How does an antibody hold a surface where oily side chains sit beside positively charged lysines and exposed backbone? Each calls for different chemistry, and any polar group stripped of water needs a new partner. That was the problem posed by this site on an SCP2 domain-containing protein from Rubrobacter.

Target sequence: MEYGSAREYFEKMREELDADQIRELKGTYGFDIRDAGKFIVRFNEDGTLEVFDGDAGVEPDCTLMAKEKDWLSIVSGKTKPMSAFMTNKLKVKGSLGKAMKLQKVLDGGSR

Starting antibody Fv: VH: QVQLVQSGAEVKKPGASVKVSCKASGYTFTTAIIHWVRQAPGQGLEWMGYIMPSVGLTKYNEKFKGKATMTSDTSASTAYMELSSLRSDDTAVYYCARTRGGHLAFAYWGQGTTVTVSS VL: DIVMTQSPSTLSASVGDRVTITCKASQSIDDFLAWYQQKPGKAPKLLISDATTLESGVPSRFSGSGSGTEFTLTISSLQPDDFATYFCQQNDELPFTFGQGTKLEIK

The predicted pose of the binder on its target:
Amino acid sequence: MEYGSAREYFEKMREELDADQIRELKGTYGFDIRDAGKFIVRFNEDGTLEVFDGDAGVEPDCTLMAKEKDWLSIVSGKTKPMSAFMTNKLKVKGSLGKAMKLQKVLDGGSR
Amino acid sequence: QVQLVQSGAEVKKPGASVKVSCKASGYTFTTAIIHWVRQAPGQGLEWMGYIMPSVGLTKYNEKFKGKATMTSDTSASTAYMELSSLRSDDTAVYYCARTRGGHLAFAYWGQGTTVTVSS
Amino acid sequence: DIVMTQSPSTLSASVGDRVTITCKASQSIDDFLAWYQQKPGKAPKLLISDATTLESGVPSRFSGSGSGTEFTLTISSLQPDDFATYFCQQNDELPFTFGQGTKLEIK
Repeated sequence: MEYGSAREYFEKMREELDADQIRELKGTYGFDIRDAGKFIVRFNEDGTLEVFDGDAGVEPDCTLMAKEKDWLSIVSGKTKPMSAFMTNKLKVKGSLGKAMKLQKVLDGGSR
Repeated sequence: QVQLVQSGAEVKKPGASVKVSCKASGYTFTTAIIHWVRQAPGQGLEWMGYIMPSVGLTKYNEKFKGKATMTSDTSASTAYMELSSLRSDDTAVYYCARTRGGHLAFAYWGQGTTVTVSS
Repeated sequence: DIVMTQSPSTLSASVGDRVTITCKASQSIDDFLAWYQQKPGKAPKLLISDATTLESGVPSRFSGSGSGTEFTLTISSLQPDDFATYFCQQNDELPFTFGQGTKLEIK
């Protein structure tokens, strides 16, 4: 699936994940996408998610940081998340464990 | 198949430095992070930090900043850790280790390098 | 830093015994916990990743359980080869941290 912008991806993110994936991710994730904006996504135990535009008043468990073009390449499947991490195109702050869980969901689980 | 082979034991005097090597084989060196772990005599394990060989990025445990310097040589598939201004309490076994992918646990370990610092 | 506390520090047991080693984390680490076995003069060997996943080649008498802050390594029927020191390790956040170890000795 291709997206025209990072904002479009986060607006449609609920359609891309099922309730079991959302429960596995459980937690609050920050996304600092250069040239697009900052987003916070809360994955709830009940299998729902909430997306917030901006960063005011919420401290995420981990934050993923990338340029918009690199983010779009990852979520479209053109670049594997681990390859982006190993080449410093994707940076992580906070919980590495939560980032690993998200990486598996973005990559389709198995490596 | 994956192997991490470390340099041999070292005996040093206080104030000297030492550079431990960790030669990797059985995989593409730039695809995995190399971690360093220390074990003082009769004691537990301490994570010291890691290096990403692909870009040379390092992360250090705060306890070892200024003591340890981690580098790599991708053409030799080798990671290095240099310890500076050695003291007797730097006497330990130093391990390199890496994950298998899919989790963050250390599936592969070097055999360890004993560094002894005595006056 | 996340503190990992193992108990007991030393455990004496006989071949055939069921043994249990516990590890407590100072904050939730979900399931980001590993167990290692170490024999004298040797590097640690990974037994269990992600709290419960048995590593390939590790005997099925080893098992892990727990999540959050409390974790258990169980050896269902102790064998002579199992006398060693065991470490838990959290790998949720940097710096990664290890428990102080549990020495399993022959009774």

All the structures and binding outcomes here came from computation, not experiment. HC and LC mark the antibody's heavy and light chains, each numbered sequentially, and residues without either label belong to the target.

## HC I33L

The first swap, HC I33L, made predicted binding stronger. In CDR-H1, leucine rested against Met86 just as isoleucine had, while HC Met52 gained a contact with that same methionine. Moving the side chain's branch point may have let these residues nest more closely. This variant became the working design.

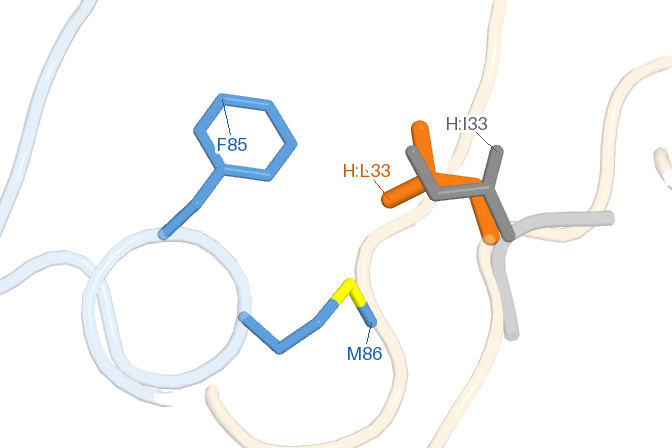
HC I33L, with the old side chain in gray, the new one in orange, and target Phe85 and Met86 in blue. Only one of the repeated predictions is pictured each time, with dashes for its possible hydrogen bonds; the discussion ignores those that don't recur across predictions.

## HC A32L

Next door, HC A32L gave a poorer predicted binder. Alanine only grazed Met86, and leucine did no more. The extra bulk bought no new packing and perhaps crowded the loop, so alanine stayed.

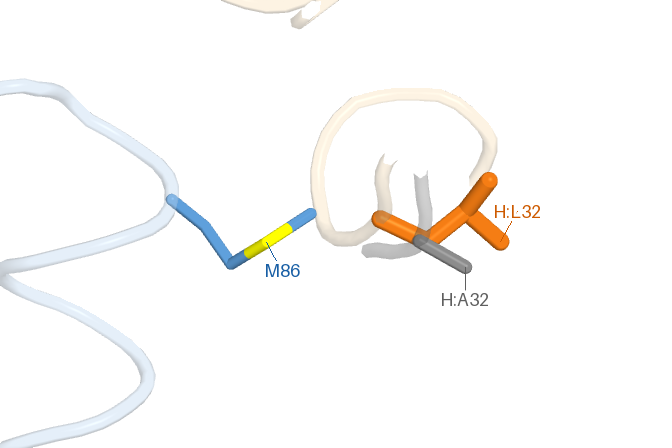
HC A32L beside target Met86.

## HC D92W

The calculation strongly disfavored LC D92W, a light-chain swap in CDR-L3. The aspartate had hydrogen-bonded to Ser95, and its backbone had paired with those of Leu96 and Gly97. With tryptophan, the antibody could not be placed reliably. A large ring plausibly obstructed that close approach between backbones.

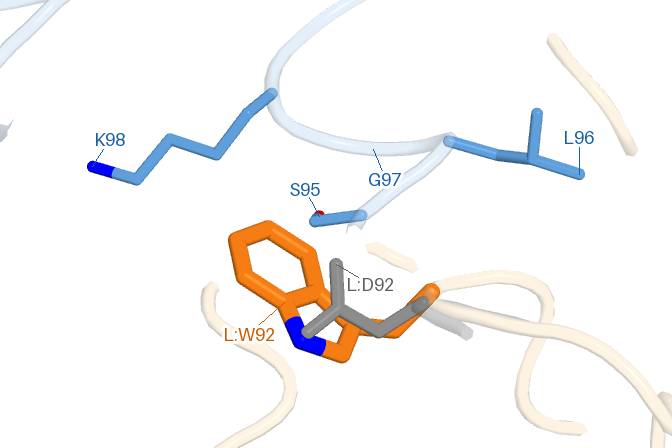
LC D92W with target Ser95, Leu96, Gly97 and Lys98.

## HC Y50V

With HC Y50V, predicted binding was weaker. The CDR-H2 tyrosine had scarcely reached Phe85, whereas valine lay against Met86 in a shifted pose. New contacts formed elsewhere with Met82, Ser83 and Thr87, but HC Met52 left Phe85, HC Val55 left Thr87, and HC Ser54 lost its hydrogen bond to the Met86 backbone. Tyrosine, which was retained, may have helped set the antibody's orientation.

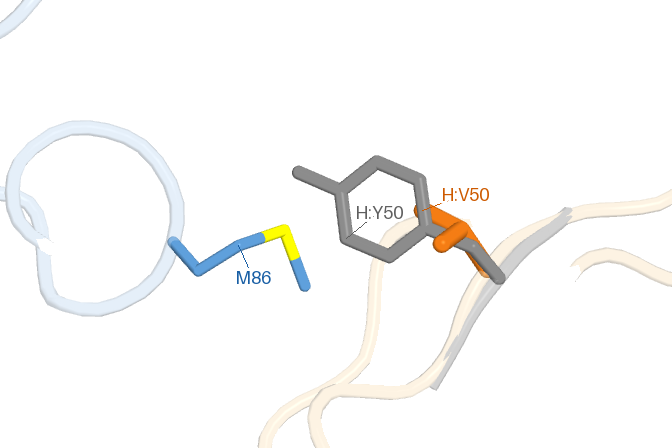
HC Y50V near target Met86, with the old binder overlaid on the new pose.

## HC M52N

HC M52N produced a far better predicted binder. Methionine had offered nonpolar contact with Phe85 and Met86. Asparagine still touched Met86 and added a hydrogen bond to its backbone, while HC Leu33 picked up Phe85. The likely advantage was a new polar anchor for CDR-H2 with both hydrophobic residues still covered. The swap joined the working design.

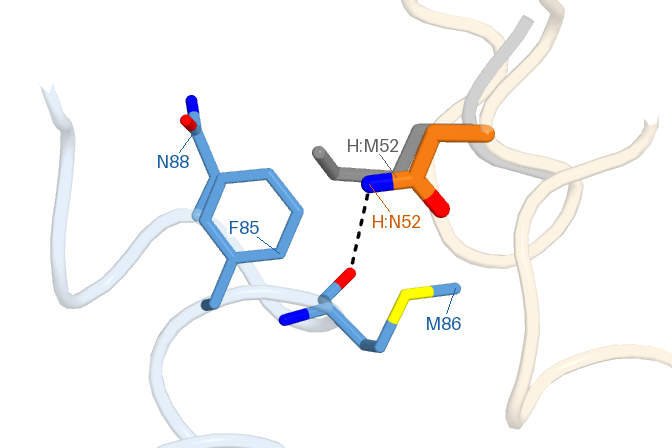
HC M52N with target Phe85, Met86 and Asn88.

## LC D50E

LC D50E left predicted binding essentially unchanged. Either acid at this CDR-L2 position formed a salt bridge with Lys104, whose flexible side chain could presumably accommodate the difference in length. The working design kept aspartate.

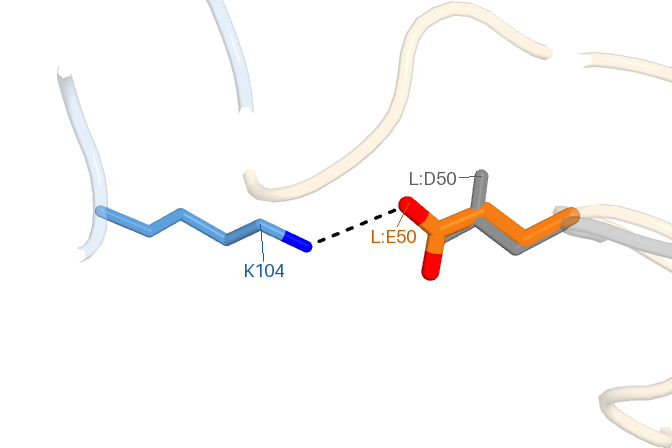
LC D50E beside target Lys104.

## HC L33Y

Predicted binding became much weaker with HC L33Y. Tyrosine met Phe85 and Met86 as leucine had, so the contacts alone did not explain the drop. Its rigid ring or hydroxyl may have fitted this spot poorly.

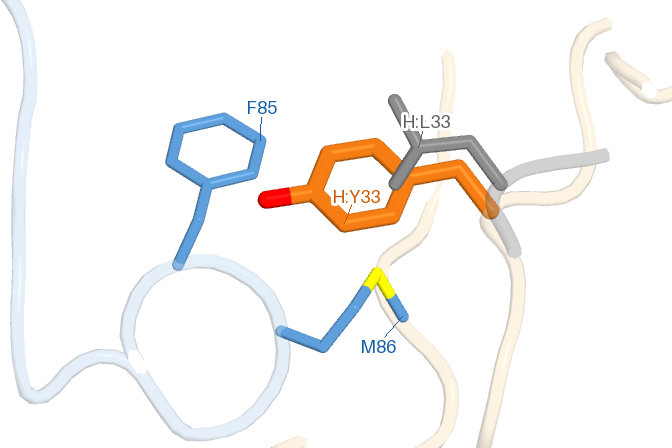
HC L33Y against target Phe85 and Met86.

## HC N52D

HC N52D was heavily disfavored by the calculation. Asparagine had hydrogen-bonded to the Met86 backbone, but aspartate yielded no trustworthy model of the complex. The two are nearly the same shape, yet only asparagine normally donates a side-chain hydrogen bond. If the partner was the backbone carbonyl, aspartate would have set one acceptor against another.

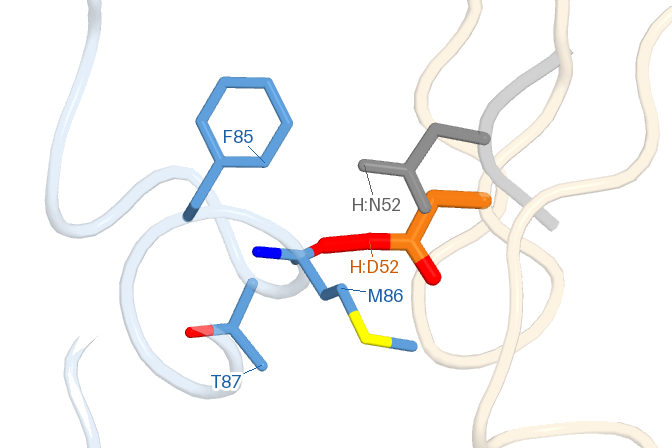
HC N52D with target Phe85, Met86 and Thr87.

## HC S54G

Two positions along, HC S54G made a much poorer predicted binder. Serine had also hydrogen-bonded to the Met86 backbone, and with glycine the antibody's placement became uncertain. Losing the hydroxyl, loosening the loop, or both could have been responsible.

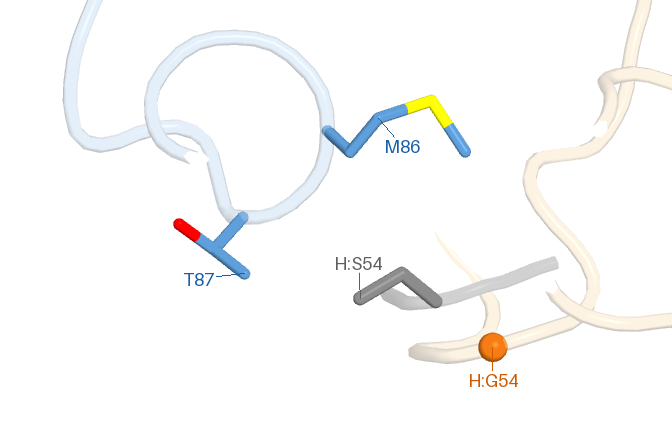
HC S54G near target Met86 and Thr87.

## LC D30Y

In CDR-L1, LC D30Y sharply weakened predicted binding. Aspartate had formed a salt bridge with Lys98, while tyrosine merely lay against it. Contact with the lysine was apparently no substitute for pairing with its charge.

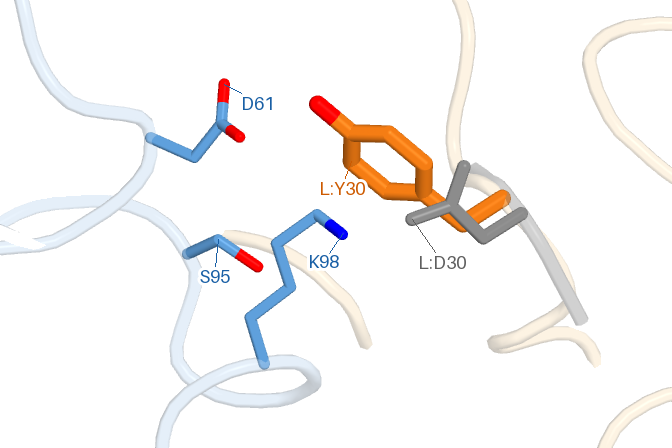
LC D30Y with target Asp61, Ser95 and Lys98.

## HC G102K

The calculation disfavored HC G102K in CDR-H3. Both glycine and lysine hydrogen-bonded to Lys104 through their own backbone, so no lost contact accounted for the result. Lysine may have strained a turn suited to glycine, or brought unwelcome positive charge toward Lys104.

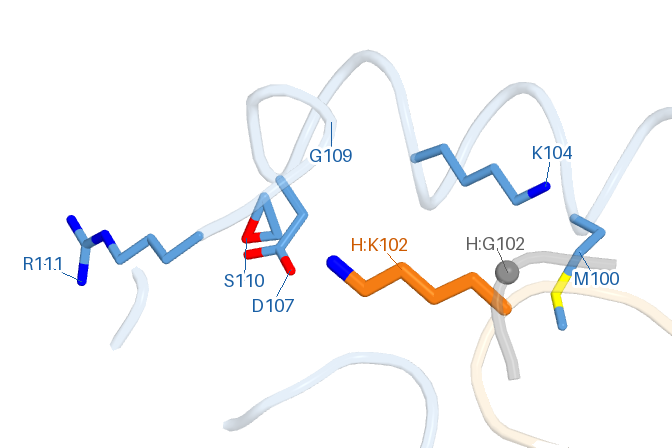
HC G102K with nearby target residues including Met100, Lys104 and Asp107.

## LC D92S

LC D92S was a poorer predicted binder than the working design. Serine preserved the backbone pairing with Leu96 and Gly97, though its hydrogen bond to Ser95 now came from its backbone. LC Asp31 also ended up near the like-charged Glu24. A small residue evidently fitted, but the carboxylate seemed to offer something serine could not.

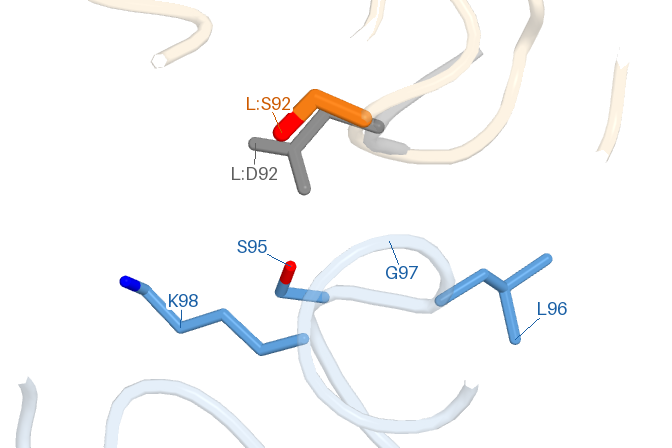
LC D92S alongside target Ser95, Leu96, Gly97 and Lys98.

## LC E93I

At the neighboring position, LC E93I strengthened predicted binding and was carried forward. Glutamate and isoleucine both only brushed Gly94 and Ser95, leaving no clear explanation in the contacts. One possibility is that removing an unpaired charge at the rim lowered the cost of shedding water.

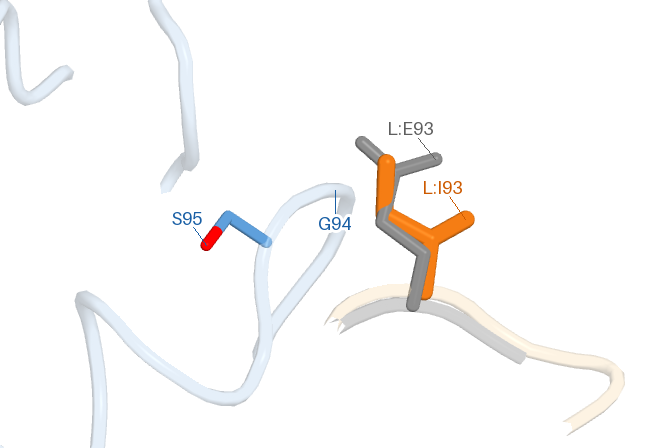
LC E93I near target Gly94 and Ser95.

## HC H103G

HC H103G made little difference to predicted binding. Neither histidine nor glycine had more than a glancing contact with Met100, and although LC Phe32 lost its packing against Lys98, no clear penalty followed. The histidine side chain looked dispensable, but the swap was not adopted.

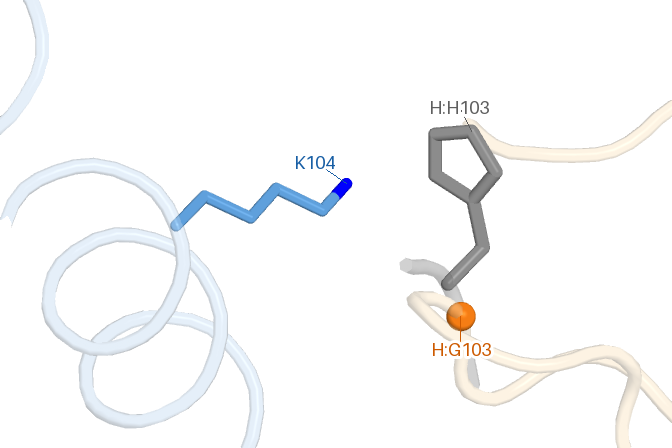
HC H103G with target Lys104.

## HC L33T

Predicted binding was weaker after HC L33T. Leucine had spanned Phe85 and Met86, whereas threonine reached only Met86. It was probably too short and too polar to cover this patch as well.

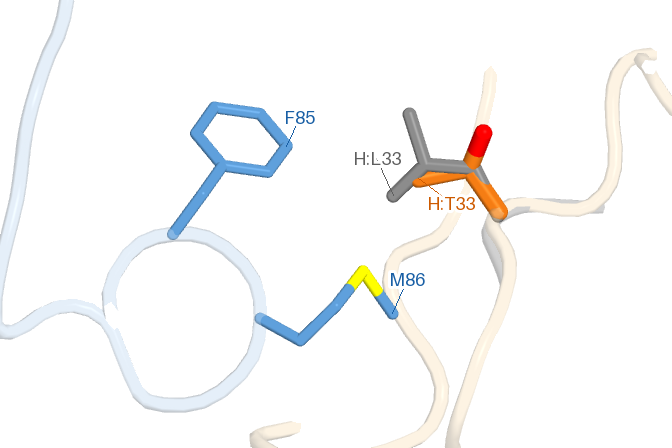
HC L33T beside target Phe85 and Met86.

## HC V55L

HC V55L, in CDR-H2, was disfavored by the calculation. Valine had rested on Thr87, and leucine extended to Asn88 as well. The added contact did not help, perhaps because it pressed a nonpolar group against a polar amide.

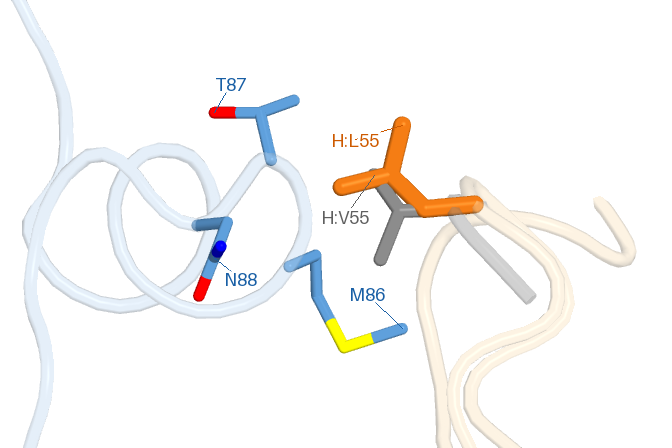
HC V55L with target Met86, Thr87 and Asn88.

## What the predictions favored

The best design overall combined HC I33L, HC M52N and LC E93I. It was a far better predicted binder than the start, with a confidently modelled interface.

Final sequence: VH: QVQLVQSGAEVKKPGASVKVSCKASGYTFTTALIHWVRQAPGQGLEWMGYINPSVGLTKYNEKFKGKATMTSDTSASTAYMELSSLRSDDTAVYYCARTRGGHLAFAYWGQGTTVTVSS VL: DIVMTQSPSTLSASVGDRVTITCKASQSIDDFLAWYQQKPGKAPKLLISDATTLESGVPSRFSGSGSGTEFTLTISSLQPDDFATYFCQQNDILPFTFGQGTKLEIK

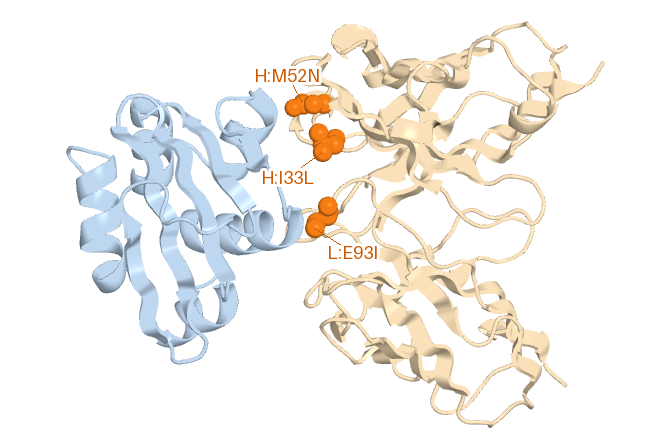
The whole final complex, with the target in pale blue, the binder in pale orange, and side chains that differ from the start as orange spheres.

So what did this target want? Around Phe85 and Met86, the predictions favored a medium-sized aliphatic side chain, HC Leu33, together with small neutral partners for the Met86 backbone, HC Asn52 and HC Ser54. Nearby, they preferred tyrosine at HC 50 and compact residues at HC 32 and HC 55.

Along Ser95 to Gly97, they favored LC Asp92 and its hydrogen bonds, with isoleucine over glutamate beside it. HC Leu104, LC Leu94 and LC Phe96 gathered around Leu96, and LC Phe32 covered Gly97, Lys98 and Lys101, although none of these binder positions was varied. Among the lysines, LC Asp30 paired with Lys98, the untested LC Asp31 paired with Lys101, and the backbone of HC Gly102 held Lys104.

The predictions argued against threonine at HC 33, lysine at HC 102 and serine at LC 92. They argued most strongly against large aromatic rings at HC 33, LC 30 and LC 92, and against removing the side-chain hydrogen-bond donors at HC 52 and HC 54.